Researcher: This site on a RICIN domain-containing protein offers an exposed strand rich in alanine, with few side chains to grip. How does a 71-residue minibinder hold on to something so plain?

The target is MGIRTLACAVLVTAAYTLTTAASAPAAPRETASATAAPLQTYRNVQTDLCLDDSHEAGLRTFGCNGDAYQKWLVHRVDNAYVALESLVTVDCLVDEGDWAGSLKTVPCDHQSHHQQWLAVKSGPNVILTNRATRQCLDDSEQGVRTFPCNDTAHQLWY

The starting binder is QQEYAVFVTYPGVSEEEKMEKLAEKIIRIVKGLVGDNFEVLPKIVGGDATIAVIVDDEEDMDKIFKKLSSQ

Modeller: Largely through the backbone. Binder Glu3, Ala5, Phe7 and Thr9 hydrogen-bond along target Leu39, Ala37, Thr35 and Ser33, pairing strand with strand. The binder's other strands cover target Leu87, Val88 and Val90, while its second helix rests against Ala34 to Ala37. Every structure and outcome here is computed, with no experimental measurement behind it.

Researcher: Were the binder to carry Q2R and M61I, how would it fare?

Modeller: Likely far worse than the starting design. Binder Gln2 hydrogen-bonds to target Gln40 and the Leu39 backbone, and binder Met61 covers target Ala36 and Ala37. The variant has no reliable predicted placement, so neither mutation can be singled out.

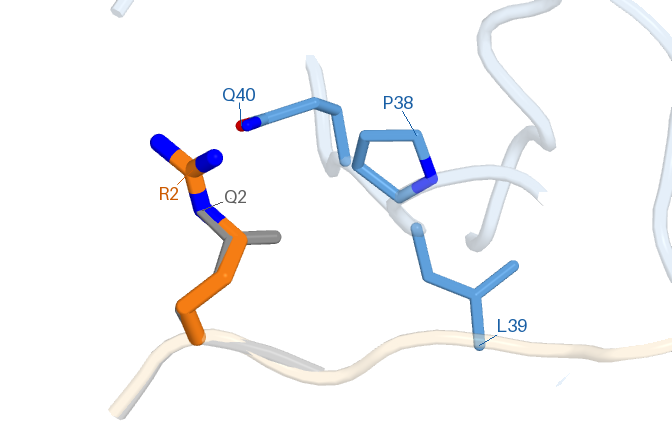
Q2R overlaid on the earlier pose near target Pro38, Leu39 and Gln40, with the old side chain gray, the new one orange and target residues blue. Dashes in these pictures mark polar contacts in a single prediction; some don't hold up in repeat predictions, and the text doesn't count them.

Researcher: Assume Q2M and E3R are introduced. Is binding predicted to drop?

Modeller: Yes, sharply, and the complex is too uncertain to read. Methionine lacks binder Gln2's hydrogen-bonding amide, while arginine reverses the charge of binder Glu3, which forms a salt bridge with target Lys71. Both are plausible costs.

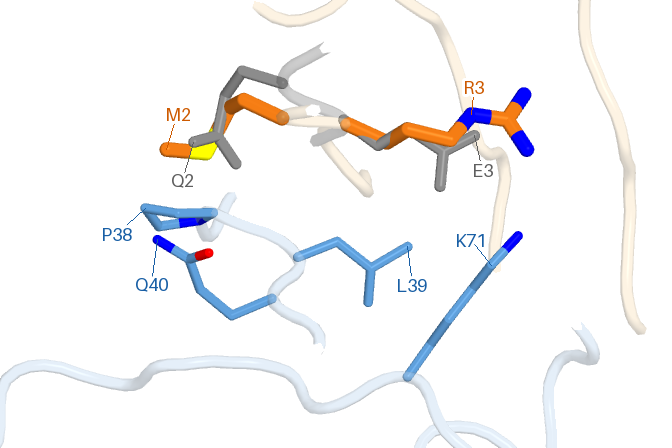
Q2M and E3R beside target Pro38, Leu39, Gln40 and Lys71.

Researcher: Would Y4F, I54A and F65V make a stronger or weaker candidate?

Modeller: Much weaker, by prediction. Binder residue 4 loses its contact with target Pro38. Binder Ala54 only grazes target Leu39, where isoleucine covered Leu39 and Leu87, and binder Val65 hardly reaches the Ala34 to Ala36 stretch that phenylalanine spanned. The smaller side chains probably leave gaps.

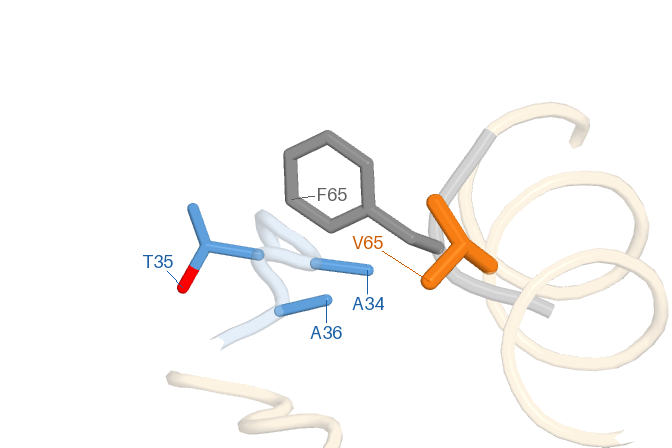
F65V beside target Ala34, Thr35 and Ala36.

Researcher: What is the impact of E3K, T9E and F65D?

Modeller: Predicted binding strength falls steeply, and no dependable arrangement emerges. Binder Lys3 would face the like charge of target Lys71, and binder Asp65 would put a charge against target alanines. Replacing binder Thr9, paired with target Ser33, also removes a residue that favors strands.

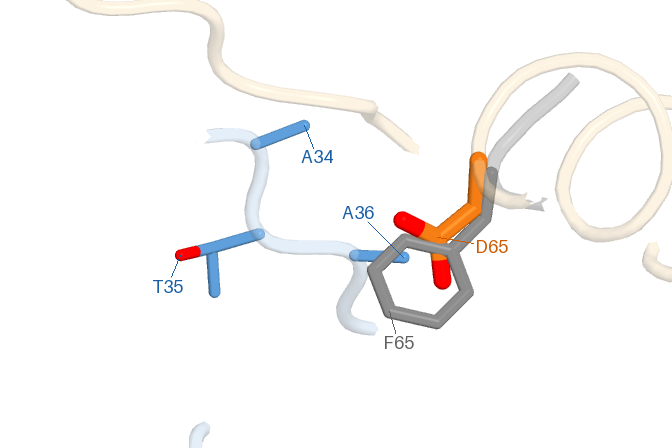
F65D beside target Ala34, Thr35 and Ala36.

Researcher: So if I introduce V8T, L41R and M61L, does modelled binding go down?

Modeller: Yes, a long way. Binder residue 8 still only skims the target, and binder Arg41 keeps leucine's contact with target Leu87. Binder Leu61, however, scarcely reaches target Ala36, and binder Ala5 and Phe7 lose contacts too. Methionine's longer reach may matter.

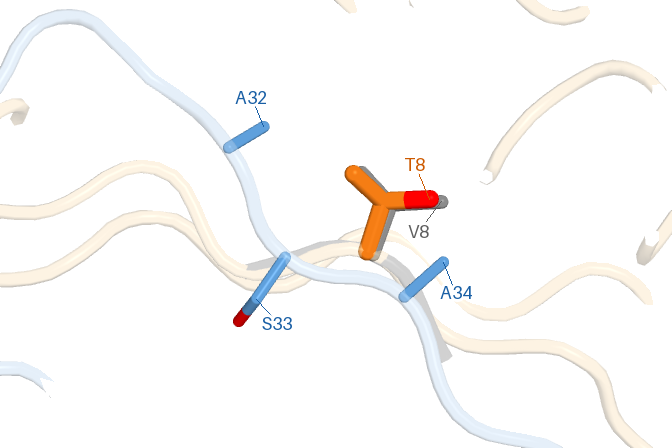
V8T near target Ala32, Ser33 and Ala34, with the old binder overlaid on the new pose.

Researcher: Are V8E, I54L and F65Y harmful or helpful to the complex?

Modeller: Very harmful, in the prediction. Binder Glu8 gains target Ala32, and binder Tyr65 keeps phenylalanine's partners. But binder Leu54 holds only target Leu87, letting go of Leu39, and binder Ala5 and Thr50 lose target Leu73 and Val90 respectively. The nonpolar fit seems sensitive to shape as well as size.

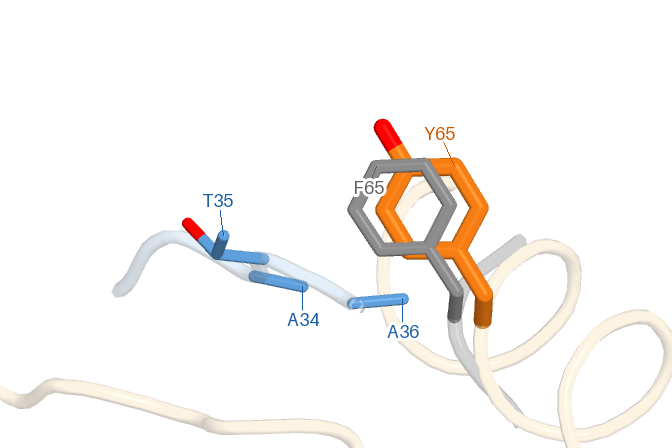
F65Y beside target Ala34, Thr35 and Ala36.

Researcher: How would a binder with E3L and P11N fare?

Modeller: Likely worse. Binder Leu3 stays paired with target Leu39 and touches Lys71, but cannot form the salt bridge. Binder Asn11 hydrogen-bonds to target Thr31, which proline simply leaned on. The binder repositions and sheds contacts with target Pro38, Leu73 and Glu85, and the new hydrogen bonds apparently fail to compensate.

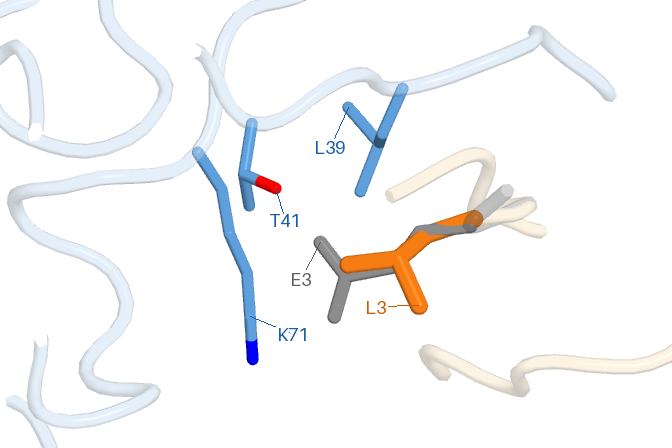
E3L near target Leu39, Thr41 and Lys71, with the old binder overlaid on the new pose.

Researcher: Assume V8I and M61Y. Is binding predicted to drop?

Modeller: Yes, heavily, with no trustworthy docking. Binder Val8 has little target contact to lose. A rigid tyrosine may fit against target Ala36 and Ala37 less well than the binder's flexible Met61, but that is conjecture.

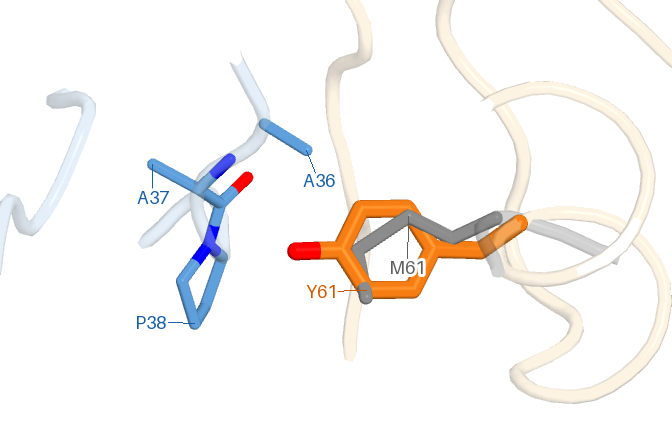
M61Y beside target Ala36, Ala37 and Pro38.

Researcher: Is a P11A and L41V variant stronger or weaker?

Modeller: Weaker, the prediction suggests. Binder Ala11 gains a backbone hydrogen bond with target Thr31, but the shorter binder Val41 loses target Leu87. Binder Ala5 and Phe7 also give up contacts, and a new salt bridge from binder Glu39 to target Lys71 does not rescue the design.

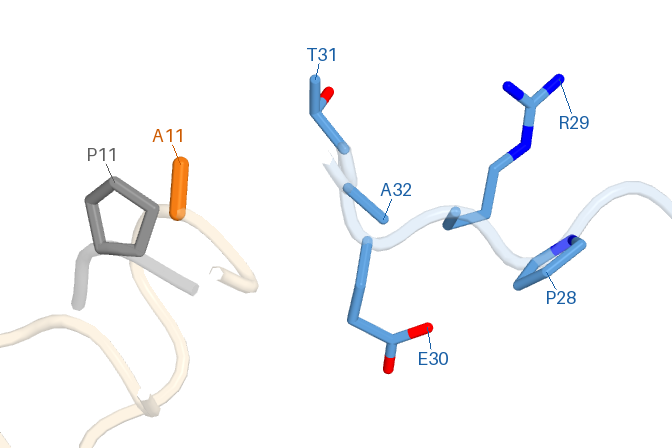
P11A beside the target stretch from Pro28 to Ala32.

Researcher: What do Q2E, A5E and V8I do?

Modeller: Predicted binding strength decreases greatly, and the binder's position is unresolved. Binder Ala5 sits against target Leu39 and Leu73, where a larger, charged glutamate would probably be hard to bury. The mutations at binder Gln2 and Val8 could contribute too.

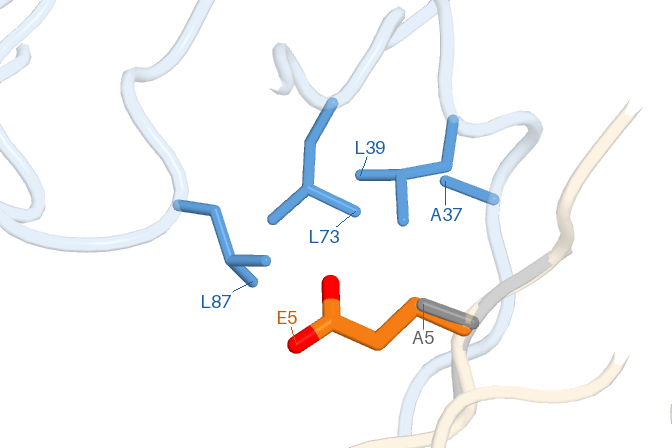
A5E among target Ala37, Leu39, Leu73 and Leu87.

Researcher: If I introduce Y4W and L41F, does modelled binding go down?

Modeller: Yes, it drops. Binder Trp4 keeps target Pro38, and binder Phe41 adds target Ala68 and Val88 to Leu87. Yet binder Ala5 loses both target Leu39 and Leu73. The extra bulk may ease the first strand out of its seat.

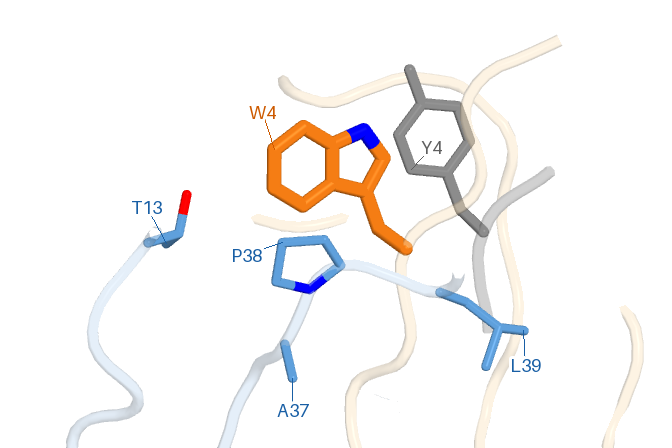
Y4W near target Thr13, Ala37, Pro38 and Leu39.

Researcher: Are V8A, F65M and S69D harmful or helpful?

Modeller: They are predicted to be very harmful. Binder residues 8 and 69 remain marginal to the interface, while binder Met65 keeps target Ala34 and Thr35 but loses Ala36. The binder moves, and its Phe7 and Thr50 both leave target Val90, so the damage extends beyond the mutated sites.

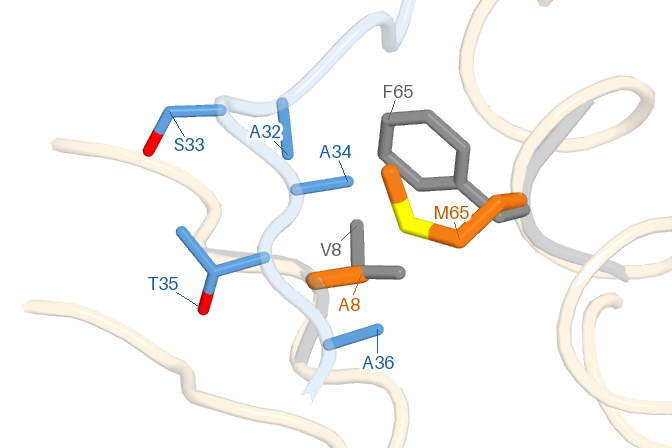
F65M and V8A along target Ala32 to Ala36, with the old binder overlaid on the new pose.

Researcher: Were it to carry Q2A, Y10T and F65M, how would it compare?

Modeller: Likely far worse, with no credible bound structure. Alanine removes binder Gln2's amide, and threonine removes the binder Tyr10 ring that lies against target Ala32. F65M recurs, again with other mutations, so its share is unknown. The starting binder remains the best design so far.

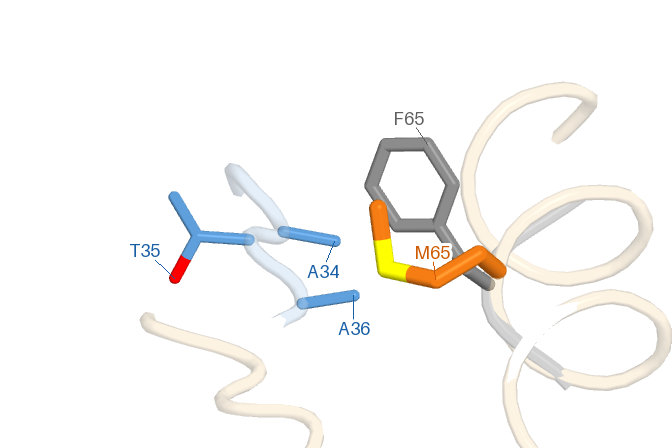
F65M overlaid on the earlier pose near target Ala34, Thr35 and Ala36.

Researcher: Assume K18R, K25R and T50V. Is binding predicted to drop?

Modeller: No, it's predicted to rise. Binder Arg18 forms a salt bridge with target Glu30, where lysine had no stable contact, and as the binder resettles, its Tyr10 reaches Glu30 too. Binder Val50 keeps target Val90, with a methyl replacing threonine's hydroxyl, which should suit that nonpolar partner. Binder Arg25 has no lasting target contact. The credit cannot be divided, and all three carry forward into the best design so far.

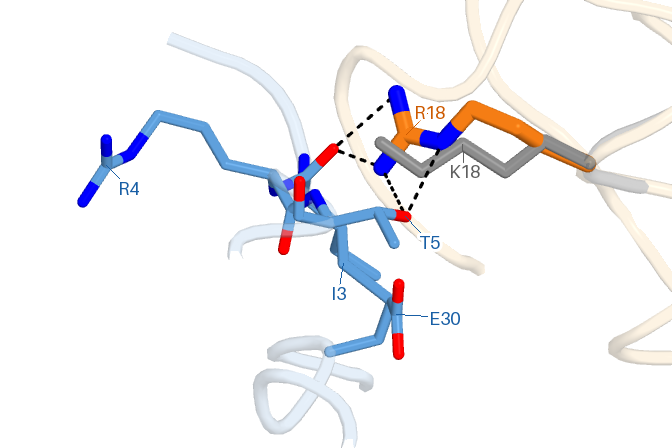
K18R near target Ile3, Arg4, Thr5 and Glu30, with the old binder overlaid on the new pose.

Researcher: Would adding G12I and R18H make it stronger or weaker?

Modeller: Weaker, by prediction. Binder His18, shorter and mostly uncharged, loses the salt bridge to target Glu30, and the binder changes position. That supports a role for arginine, although replacing binder Gly12 could strain its loop without touching the target.

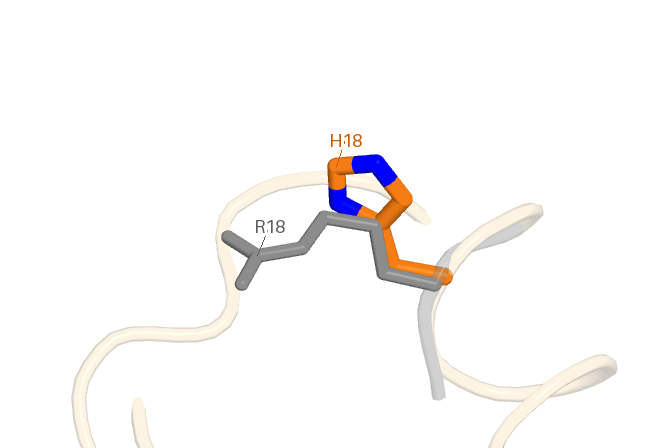
R18H, with the old binder overlaid on the new pose and no target residue close enough to draw.

Researcher: What is the impact of F7N and V45I?

Modeller: Predicted binding strength increases. Binder Asn7 gives up phenylalanine's contacts with target Leu73, Leu87 and Val90, but stays paired with Thr35 and now hydrogen-bonds to Glu85. That carboxylate may prefer an amide neighbor to a ring. The larger binder Ile45 adds target Thr89 to Val90. Either mutation could drive the gain, and both join the best design so far.

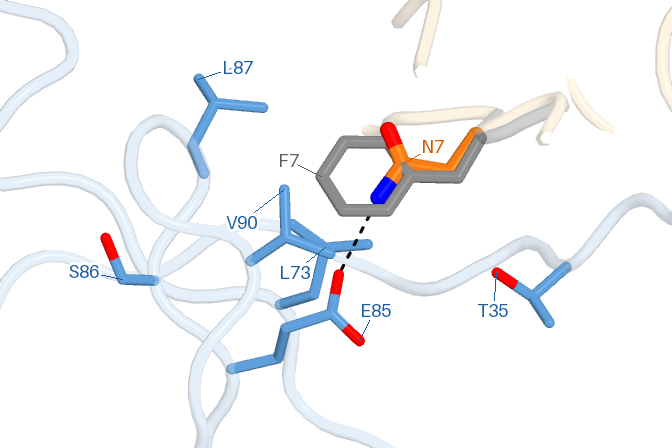
F7N among target Thr35, Leu73, Glu85, Ser86, Leu87 and Val90.

Researcher: So if I introduce F65L and K66E, does modelled binding go down?

Modeller: No, it holds about steady. Binder Leu65 covers target Ala34, Thr35 and Ala36 as phenylalanine does, so a ring seems unnecessary. Binder residue 66 has no persistent target contact with either charge. Neither mutation is kept.

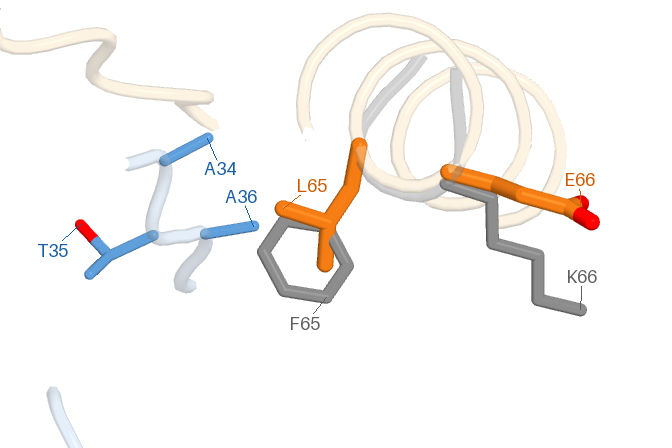
F65L and K66E near target Ala34, Thr35 and Ala36.

Researcher: Are V34I, D62N and F65L harmful or helpful?

Modeller: Neither; the prediction is roughly neutral. Binder Leu65 again keeps the same partners, and binder residues 34 and 62 stay off the interface. Binder Met61 loses target Ala37 without evident cost. The best design so far is unchanged.

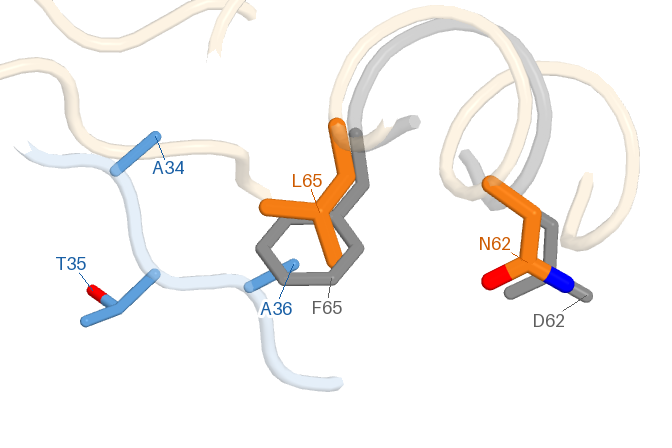
F65L and D62N near target Ala34, Thr35 and Ala36.

Researcher: How would it fare with E3F and L41D?

Modeller: Likely worse. Binder Phe3 stays paired with target Leu39 but loses the Lys71 salt bridge. Binder Asp41, short and charged, only brushes target Leu87, and binder Lys43 loses its hydrogen bond to that residue's backbone. Both sites seem less well matched.

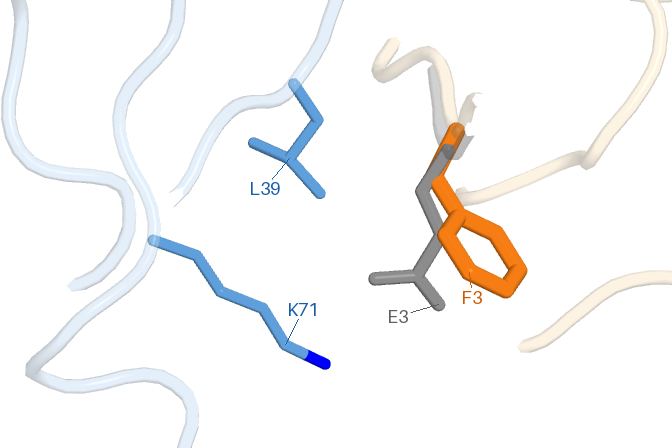
E3F beside target Leu39 and Lys71.

Researcher: Which design comes out best overall?

Modeller: The one carrying F7N, K18R, K25R, V45I and T50V. It is predicted to bind far better than the start, with a confidently modelled interface.

Its sequence is QQEYAVNVTYPGVSEEERMEKLAERIIRIVKGLVGDNFEVLPKIIGGDAVIAVIVDDEEDMDKIFKKLSSQ

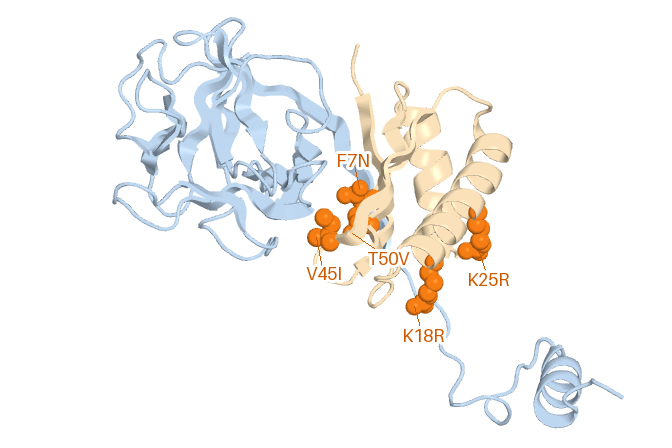
The final complex, with the target pale blue, the binder pale orange and side chains that differ from the start as orange spheres.

Researcher: What does this target want from a binder?

Modeller: The predictions favor an intact strand pairing through binder positions 3, 5, 7 and 9, with small Ala5 tucked against target Leu39 and Leu73. Around it, they favor matched polar partners: binder Gln2 for target Gln40, Glu3 for Lys71, Asn7 for Glu85 and Arg18 for Glu30.

Elsewhere they favor closely fitting, largely nonpolar side chains. Binder Tyr4 covers target Pro38, Tyr10 covers Ala32, Leu41 meets Leu87, Ile54 meets Leu39, and Ile45 and Val50 meet Val90. Against the target's alanine stretch, they favor binder Met61 and either phenylalanine or leucine at 65.

They disfavor removing the salt bridges, putting charge against nonpolar patches, shrinking binder residues 41 or 54, and adding bulk that unseats Ala5. Every variant at binder Val8 also fares far worse, which its slight contacts do not explain. Since mutations always come in groups here, each preference is an inference.